# Fitting an antibody to an XRE family regulator

The surface in question is a patch of helices and connecting loops on an XRE family transcriptional regulator from Bacillales. It mixes acidic and basic side chains with a few nonpolar ones.

Target sequence: MRKIRNNLKSLLESKGWEQKKLSEVTGIREATISDMCRNINKMYSRQVLEKIADALEIDDINKIIEIENG

The binder is an antibody Fv with a heavy chain (HC) and a light chain (LC), each numbered sequentially.

Starting binder: VH: EVQLVESGPALVKPTQTLTLTCSFSGFSLSEKGVGISWIRQPPGKALEWLALIRGLVPADYITYSSSLKTRLTISKDTSKSQVVLTMTNMDPVDTATYYCARVVRDPGSDSRILDLWGRGTLVTVSS VL: QPVLTQPPSASGTPGQRVTISCSGSSSNIGKNAVSWYQQVPGTAPKLLIYGNNKRPSGVPDRFSGSKSATSASLAISGLQSEDEADYYCAANESSLAGARVFGGGTKLTVL

Every structure here, and every gain, loss or tie, is computed rather than measured. Each mutant is made from, and compared with, the best design so far, called the parent. The starting binder has no reliably modelled position on the target.

## CDR-L3 and CDR-H2

What is the net effect on binding of LC S94D?

Prediction: a net loss, so the parent stays. The change puts a negative charge in CDR-L3. Neither design can be placed with confidence, so contacts cannot explain the result.

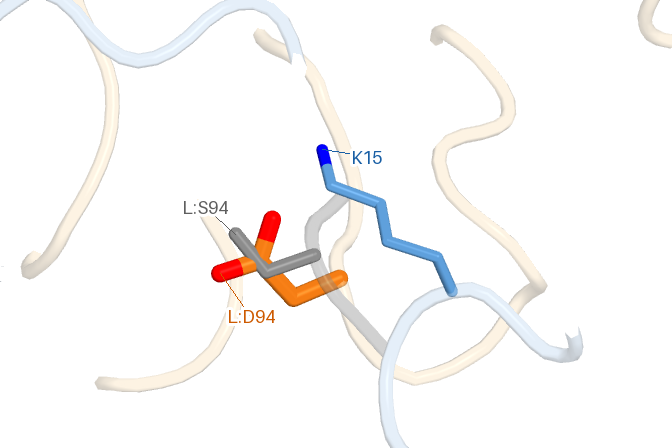
LC S94D near target Lys15, with the parent laid onto the mutant's pose; in close-ups, old side chains are gray, new ones orange and target residues blue. The close-ups each come from a single predicted structure, whose polar contacts are dashed; the description keeps to bonds found in a majority of the models.

Is HC A59K/Y61S worth pursuing?

Prediction: yes, it binds better and becomes the parent. A defined interface now appears. In CDR-H2, HC Lys59 lies against target Glu24 and forms a salt bridge with it, while HC Ser61 grazes target Trp17, Lys21 and Val25. The charge pair and the removal of a bulky ring may both help, but their effects cannot be separated.

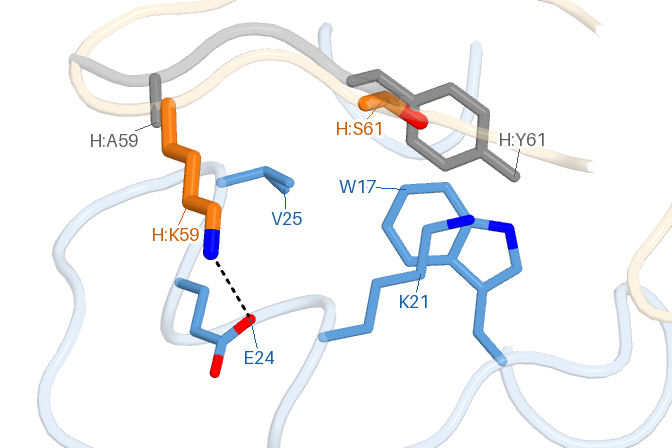
HC A59K/Y61S with target Trp17, Lys21, Glu24 and Val25.

How does affinity respond to LC L96Q?

Prediction: affinity rises, and the change is kept. LC Leu96 has no steady contact, and glutamine only brushes target Lys15 and Gly16. However, LC Ser94 and Ala97 both gain backbone-to-backbone hydrogen bonds with target Gly16, and the alanine also rests against it. A polar residue here may help CDR-L3 settle close to the target's main chain.

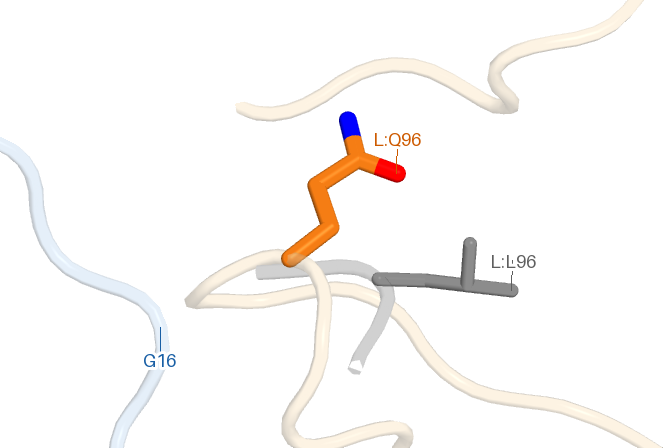
LC L96Q beside target Gly16.

## Across the heavy and light loops

On a budget that covers only improved binders, does HC L56V/R105K/LC A97S qualify?

Prediction: it doesn't; binding drops sharply and the parent stays. In the parent, HC Leu56 nestles against target Val25, Asp54 and Ala55. HC Arg105 bonds to the backbone of target Glu57 and pairs with Asp59, while LC Ala97 sits against target Gly16 and Trp17. The mutant cannot be placed reliably. Valine's shorter reach could matter, but all three changes disturb contacting residues.

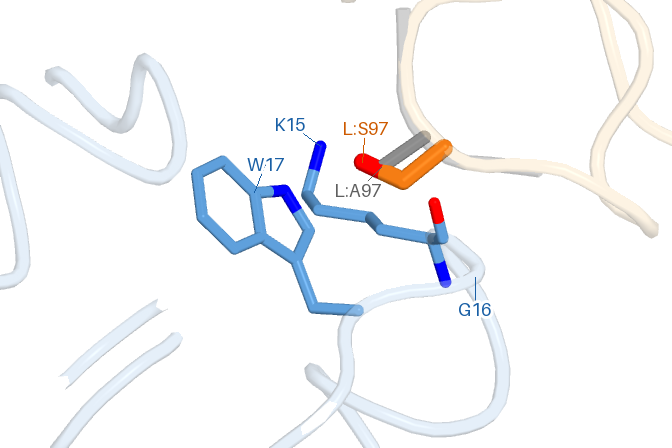
LC A97S with target Lys15, Gly16 and Trp17, the mutant laid onto the parent's pose.

Does HC G35A/LC G98D strengthen binding?

Prediction: yes, and both changes carry forward. The contacts do not explain why. HC position 35 has no steady contact before or after, LC Asp98 brings a like charge near target Glu57, and LC Ala97 stops resting against target Gly16. Replacing two flexible glycines might steady the loops.

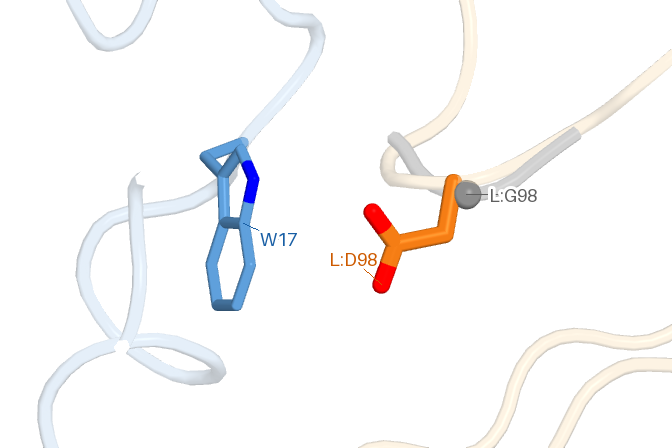
LC G98D near target Trp17.

What is the expected outcome of HC K59R/S61T?

Prediction: much diminished binding, so neither change is kept. In this parent, HC Lys59 only skims target Glu24 and Val25, and HC Ser61 hydrogen-bonds to target Lys21. Both changes conserve the chemistry, yet the mutant has no dependable placement. Their added bulk may fit this stretch of CDR-H2 poorly.

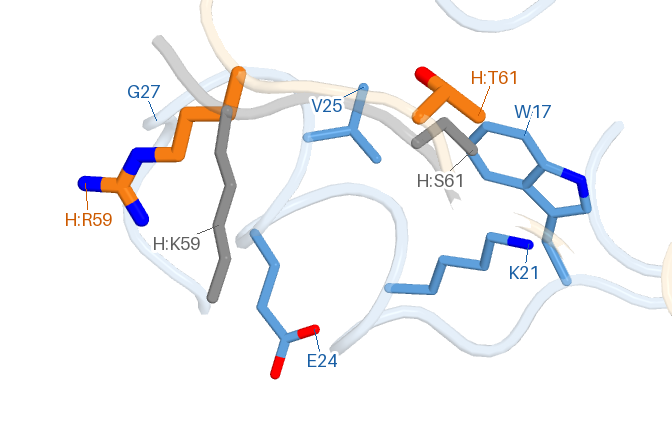
HC K59R/S61T with target Trp17, Lys21, Glu24, Val25 and Gly27.

## CDR-H3, CDR-H2 and their neighbours

What is the net effect of HC V103T/R105H/R112K?

Prediction: a net gain, making this the parent. HC position 103 has no steady contact either way. HC His105 still leans on target Glu57 but gives up arginine's backbone hydrogen bond and its salt bridge to target Asp59. HC Lys112 preserves the salt bridge to target Glu57. These contacts do not account for the gain, though they suggest that HC Arg105 is dispensable.

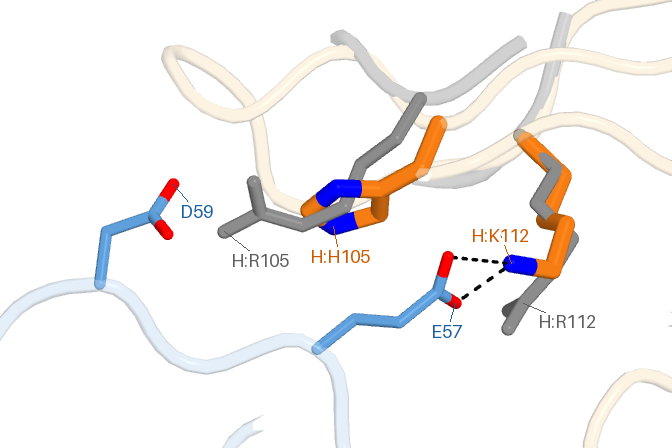
HC R105H/R112K with target Glu57 and Asp59.

Is HC K59V/P107K worth pursuing?

Prediction: no, it binds worse and is set aside. HC Lys59 lies along target Glu24, whereas valine makes only glancing contact with Glu24 and Val25. HC position 107 goes from a faint touch to close contact and a salt bridge with target Asp59. That new pair may not repay the loss of lysine's reach and charge, or of proline's rigidity.

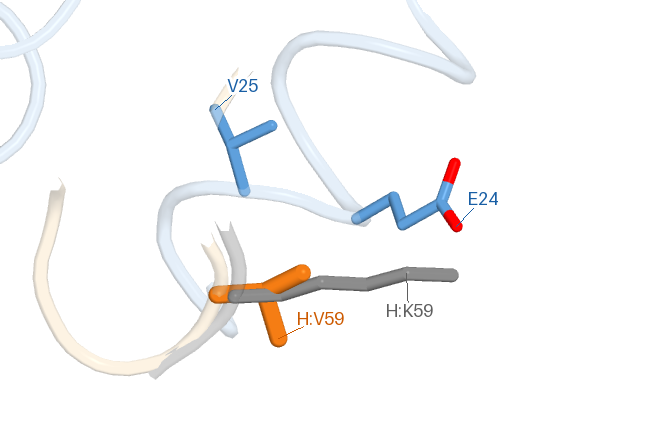
HC K59V with target Glu24 and Val25.

What happens to affinity with HC G55P/LC R100T?

Prediction: affinity rises, and this mutant becomes the parent. Neither position holds a steady target contact before or after, so any explanation is indirect. Proline may stiffen CDR-H2 between the contacting HC Arg54 and Leu56, although the light-chain change could equally contribute.

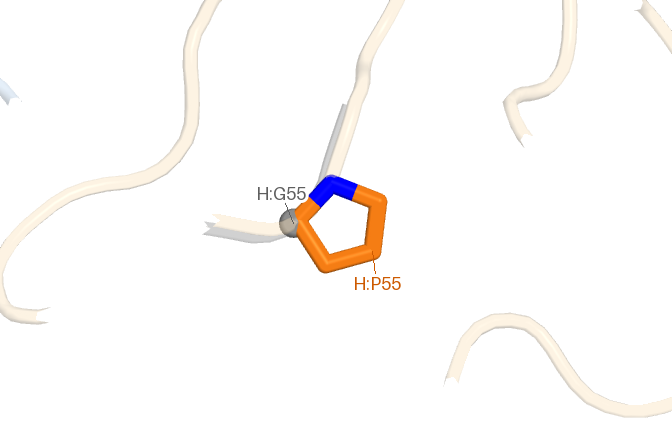
HC G55P, with no target residue close enough to be drawn.

If only gains earn a place, does HC R54N/S61F/H105Y qualify?

Prediction: it doesn't; binding falls steeply and the parent stays. HC Arg54 hydrogen-bonds to the backbone of target Asp54 and Ala55 and lies against Glu57 in a salt bridge. HC Ser61 bonds to target Lys21, and HC His105 contacts target Glu57. The mutant has no trustworthy placement. Asparagine lacks arginine's length and charge, and phenylalanine lacks serine's hydroxyl, so several losses may add up.

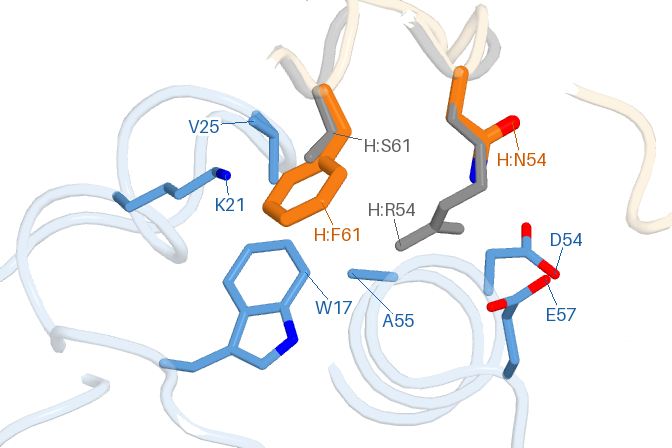
HC R54N/S61F with target Trp17, Lys21, Val25, Asp54, Ala55 and Glu57, the mutant laid onto the parent's pose.

Does HC S61N/LC S94I strengthen binding?

Prediction: no, binding weakens and the parent is retained. HC Asn61 keeps the hydrogen bond to target Lys21 and adds contact with Trp17. LC Ile94, however, loses serine's bonds to the backbone of target Ser14 and Gly16. Also gone are the HC Lys59 salt bridge and the backbone-mediated bonds from HC Val57 to target Lys51 and from HC Ile62 to target Lys21. Either change might shift the fit of both chains.

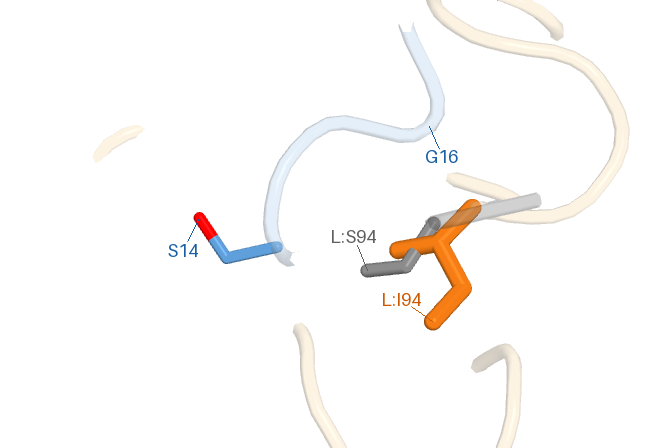
LC S94I with target Ser14 and Gly16.

What outcome is expected from HC G33N/R54G/S61P?

Prediction: greatly diminished binding, and nothing carries forward. HC Gly33 only brushes target Glu57 in the parent, but the other changes remove the arginine that grips target Asp54, Ala55 and Glu57 and the hydroxyl that meets Lys21. Again, the mutant cannot be placed reliably. Both replacements of HC Arg54 accompany changes to HC Ser61, so the blame cannot be divided.

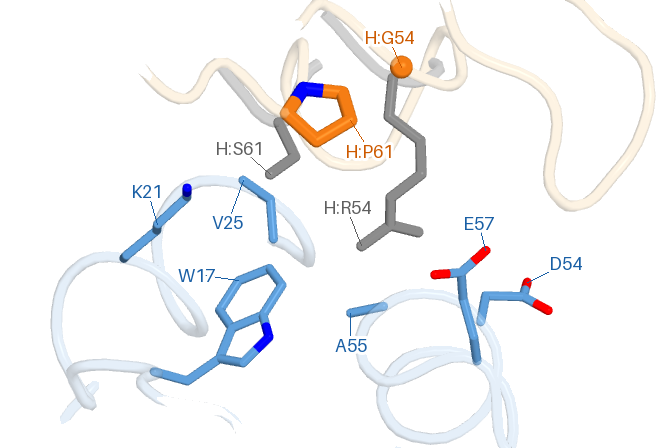
HC R54G/S61P with target Trp17, Lys21, Val25, Asp54, Ala55 and Glu57, the mutant laid onto the parent's pose.

## Around target Lys15 and Gly16

What is the net effect of HC K32H/LC A97S/D98I?

Prediction: a large net loss, so the parent stays. Locally, CDR-L3 gains bonds: LC Ser97 keeps its link to target Gly16 and adds Lys15 and Lys21, while LC Ile98 trades a like-charge pairing for a backbone bond and close contact with target Lys15. But LC Ala97's contact with target Trp17 disappears, as does HC Lys32's salt bridge to target Asp59. HC Val57 and Ser61 lose their hydrogen bonds too. The local gains seem to come at the expense of the wider fit.

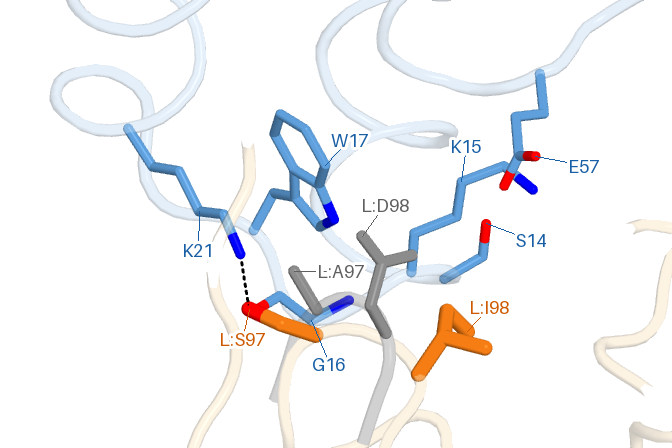
LC A97S/D98I with target Ser14, Lys15, Gly16, Trp17, Lys21 and Glu57.

Is HC D110R worth pursuing?

Prediction: no, it binds worse and is dropped. HC Asp110, in CDR-H3, forms a salt bridge with target Lys15. Arginine loses that pair and places a positive charge near target Lys63. As this is the only change, it offers direct support for an acidic residue here.

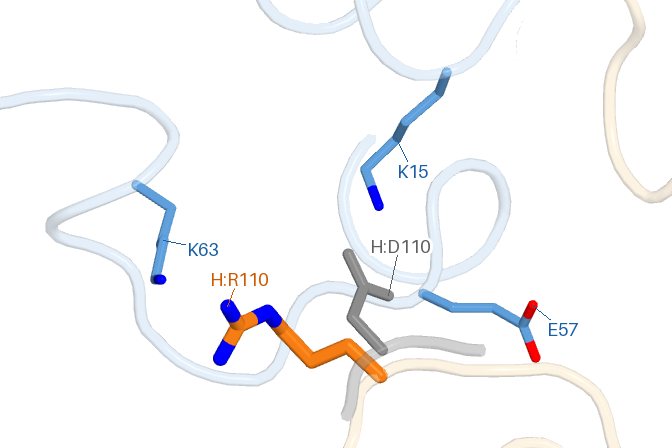
HC D110R with target Lys15, Glu57 and Lys63.

How does affinity respond to LC S95F?

Prediction: affinity holds about steady, and the parent stays. Serine and phenylalanine both just graze target Gly16, so the ring appears to find nothing to rest on. LC Ser94 loses its bond to the backbone of target Ser14, at little apparent cost.

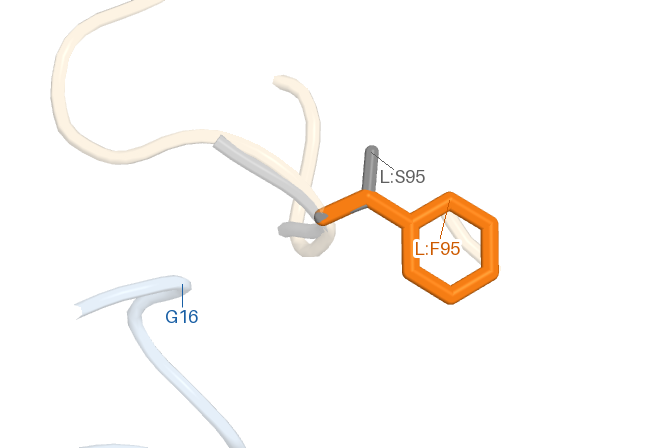
LC S95F beside target Gly16.

## What this target wants

The best design is the HC G55P/LC R100T mutant, which also inherits HC G35A/A59K/Y61S/V103T/R105H/R112K and LC L96Q/G98D. It is predicted to bind far better than the start, through a confidently modelled interface.

Final binder: VH: EVQLVESGPALVKPTQTLTLTCSFSGFSLSEKGVAISWIRQPPGKALEWLALIRPLVPKDSITYSSSLKTRLTISKDTSKSQVVLTMTNMDPVDTATYYCARTVHDPGSDSKILDLWGRGTLVTVSS VL: QPVLTQPPSASGTPGQRVTISCSGSSSNIGKNAVSWYQQVPGTAPKLLIYGNNKRPSGVPDRFSGSKSATSASLAISGLQSEDEADYYCAANESSQADATVFGGGTKLTVL

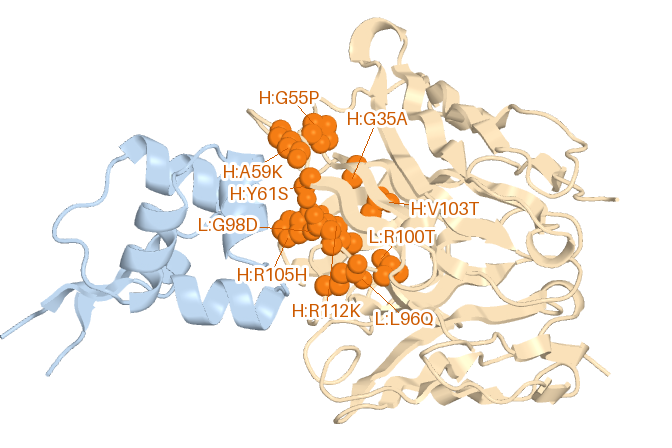
The final complex, with the target in pale blue, the binder in pale orange and side chains that differ from the start as orange spheres.

The predictions favor charges matched to their local partners: HC Arg54 and Lys112 at target Glu57, HC Lys32 at target Asp59, HC Lys59 at target Glu24, and HC Asp110 at target Lys15. Only the last is tested alone.

They also favor a close fit by CDR-H2, with nonpolar HC Leu56 against target Val25, Asp54 and Ala55, and small, polar HC Ser61 joining HC Ile62 and Thr63 in bonding to target Lys21. In CDR-L3, they favor small LC Ser94 and Ala97 along the backbone of target Gly16, with the alanine against Trp17 and polar LC Gln96 between them.

The predictions argue against a positive charge at HC position 110 and against aspartate or isoleucine at LC position 94. Replacing HC Arg54, Lys59, Ser61 or LC Ala97 also looks risky, though that evidence comes from combined changes. An added salt bridge or hydrogen bond is no assurance of a predicted gain when existing contacts are lost along the way.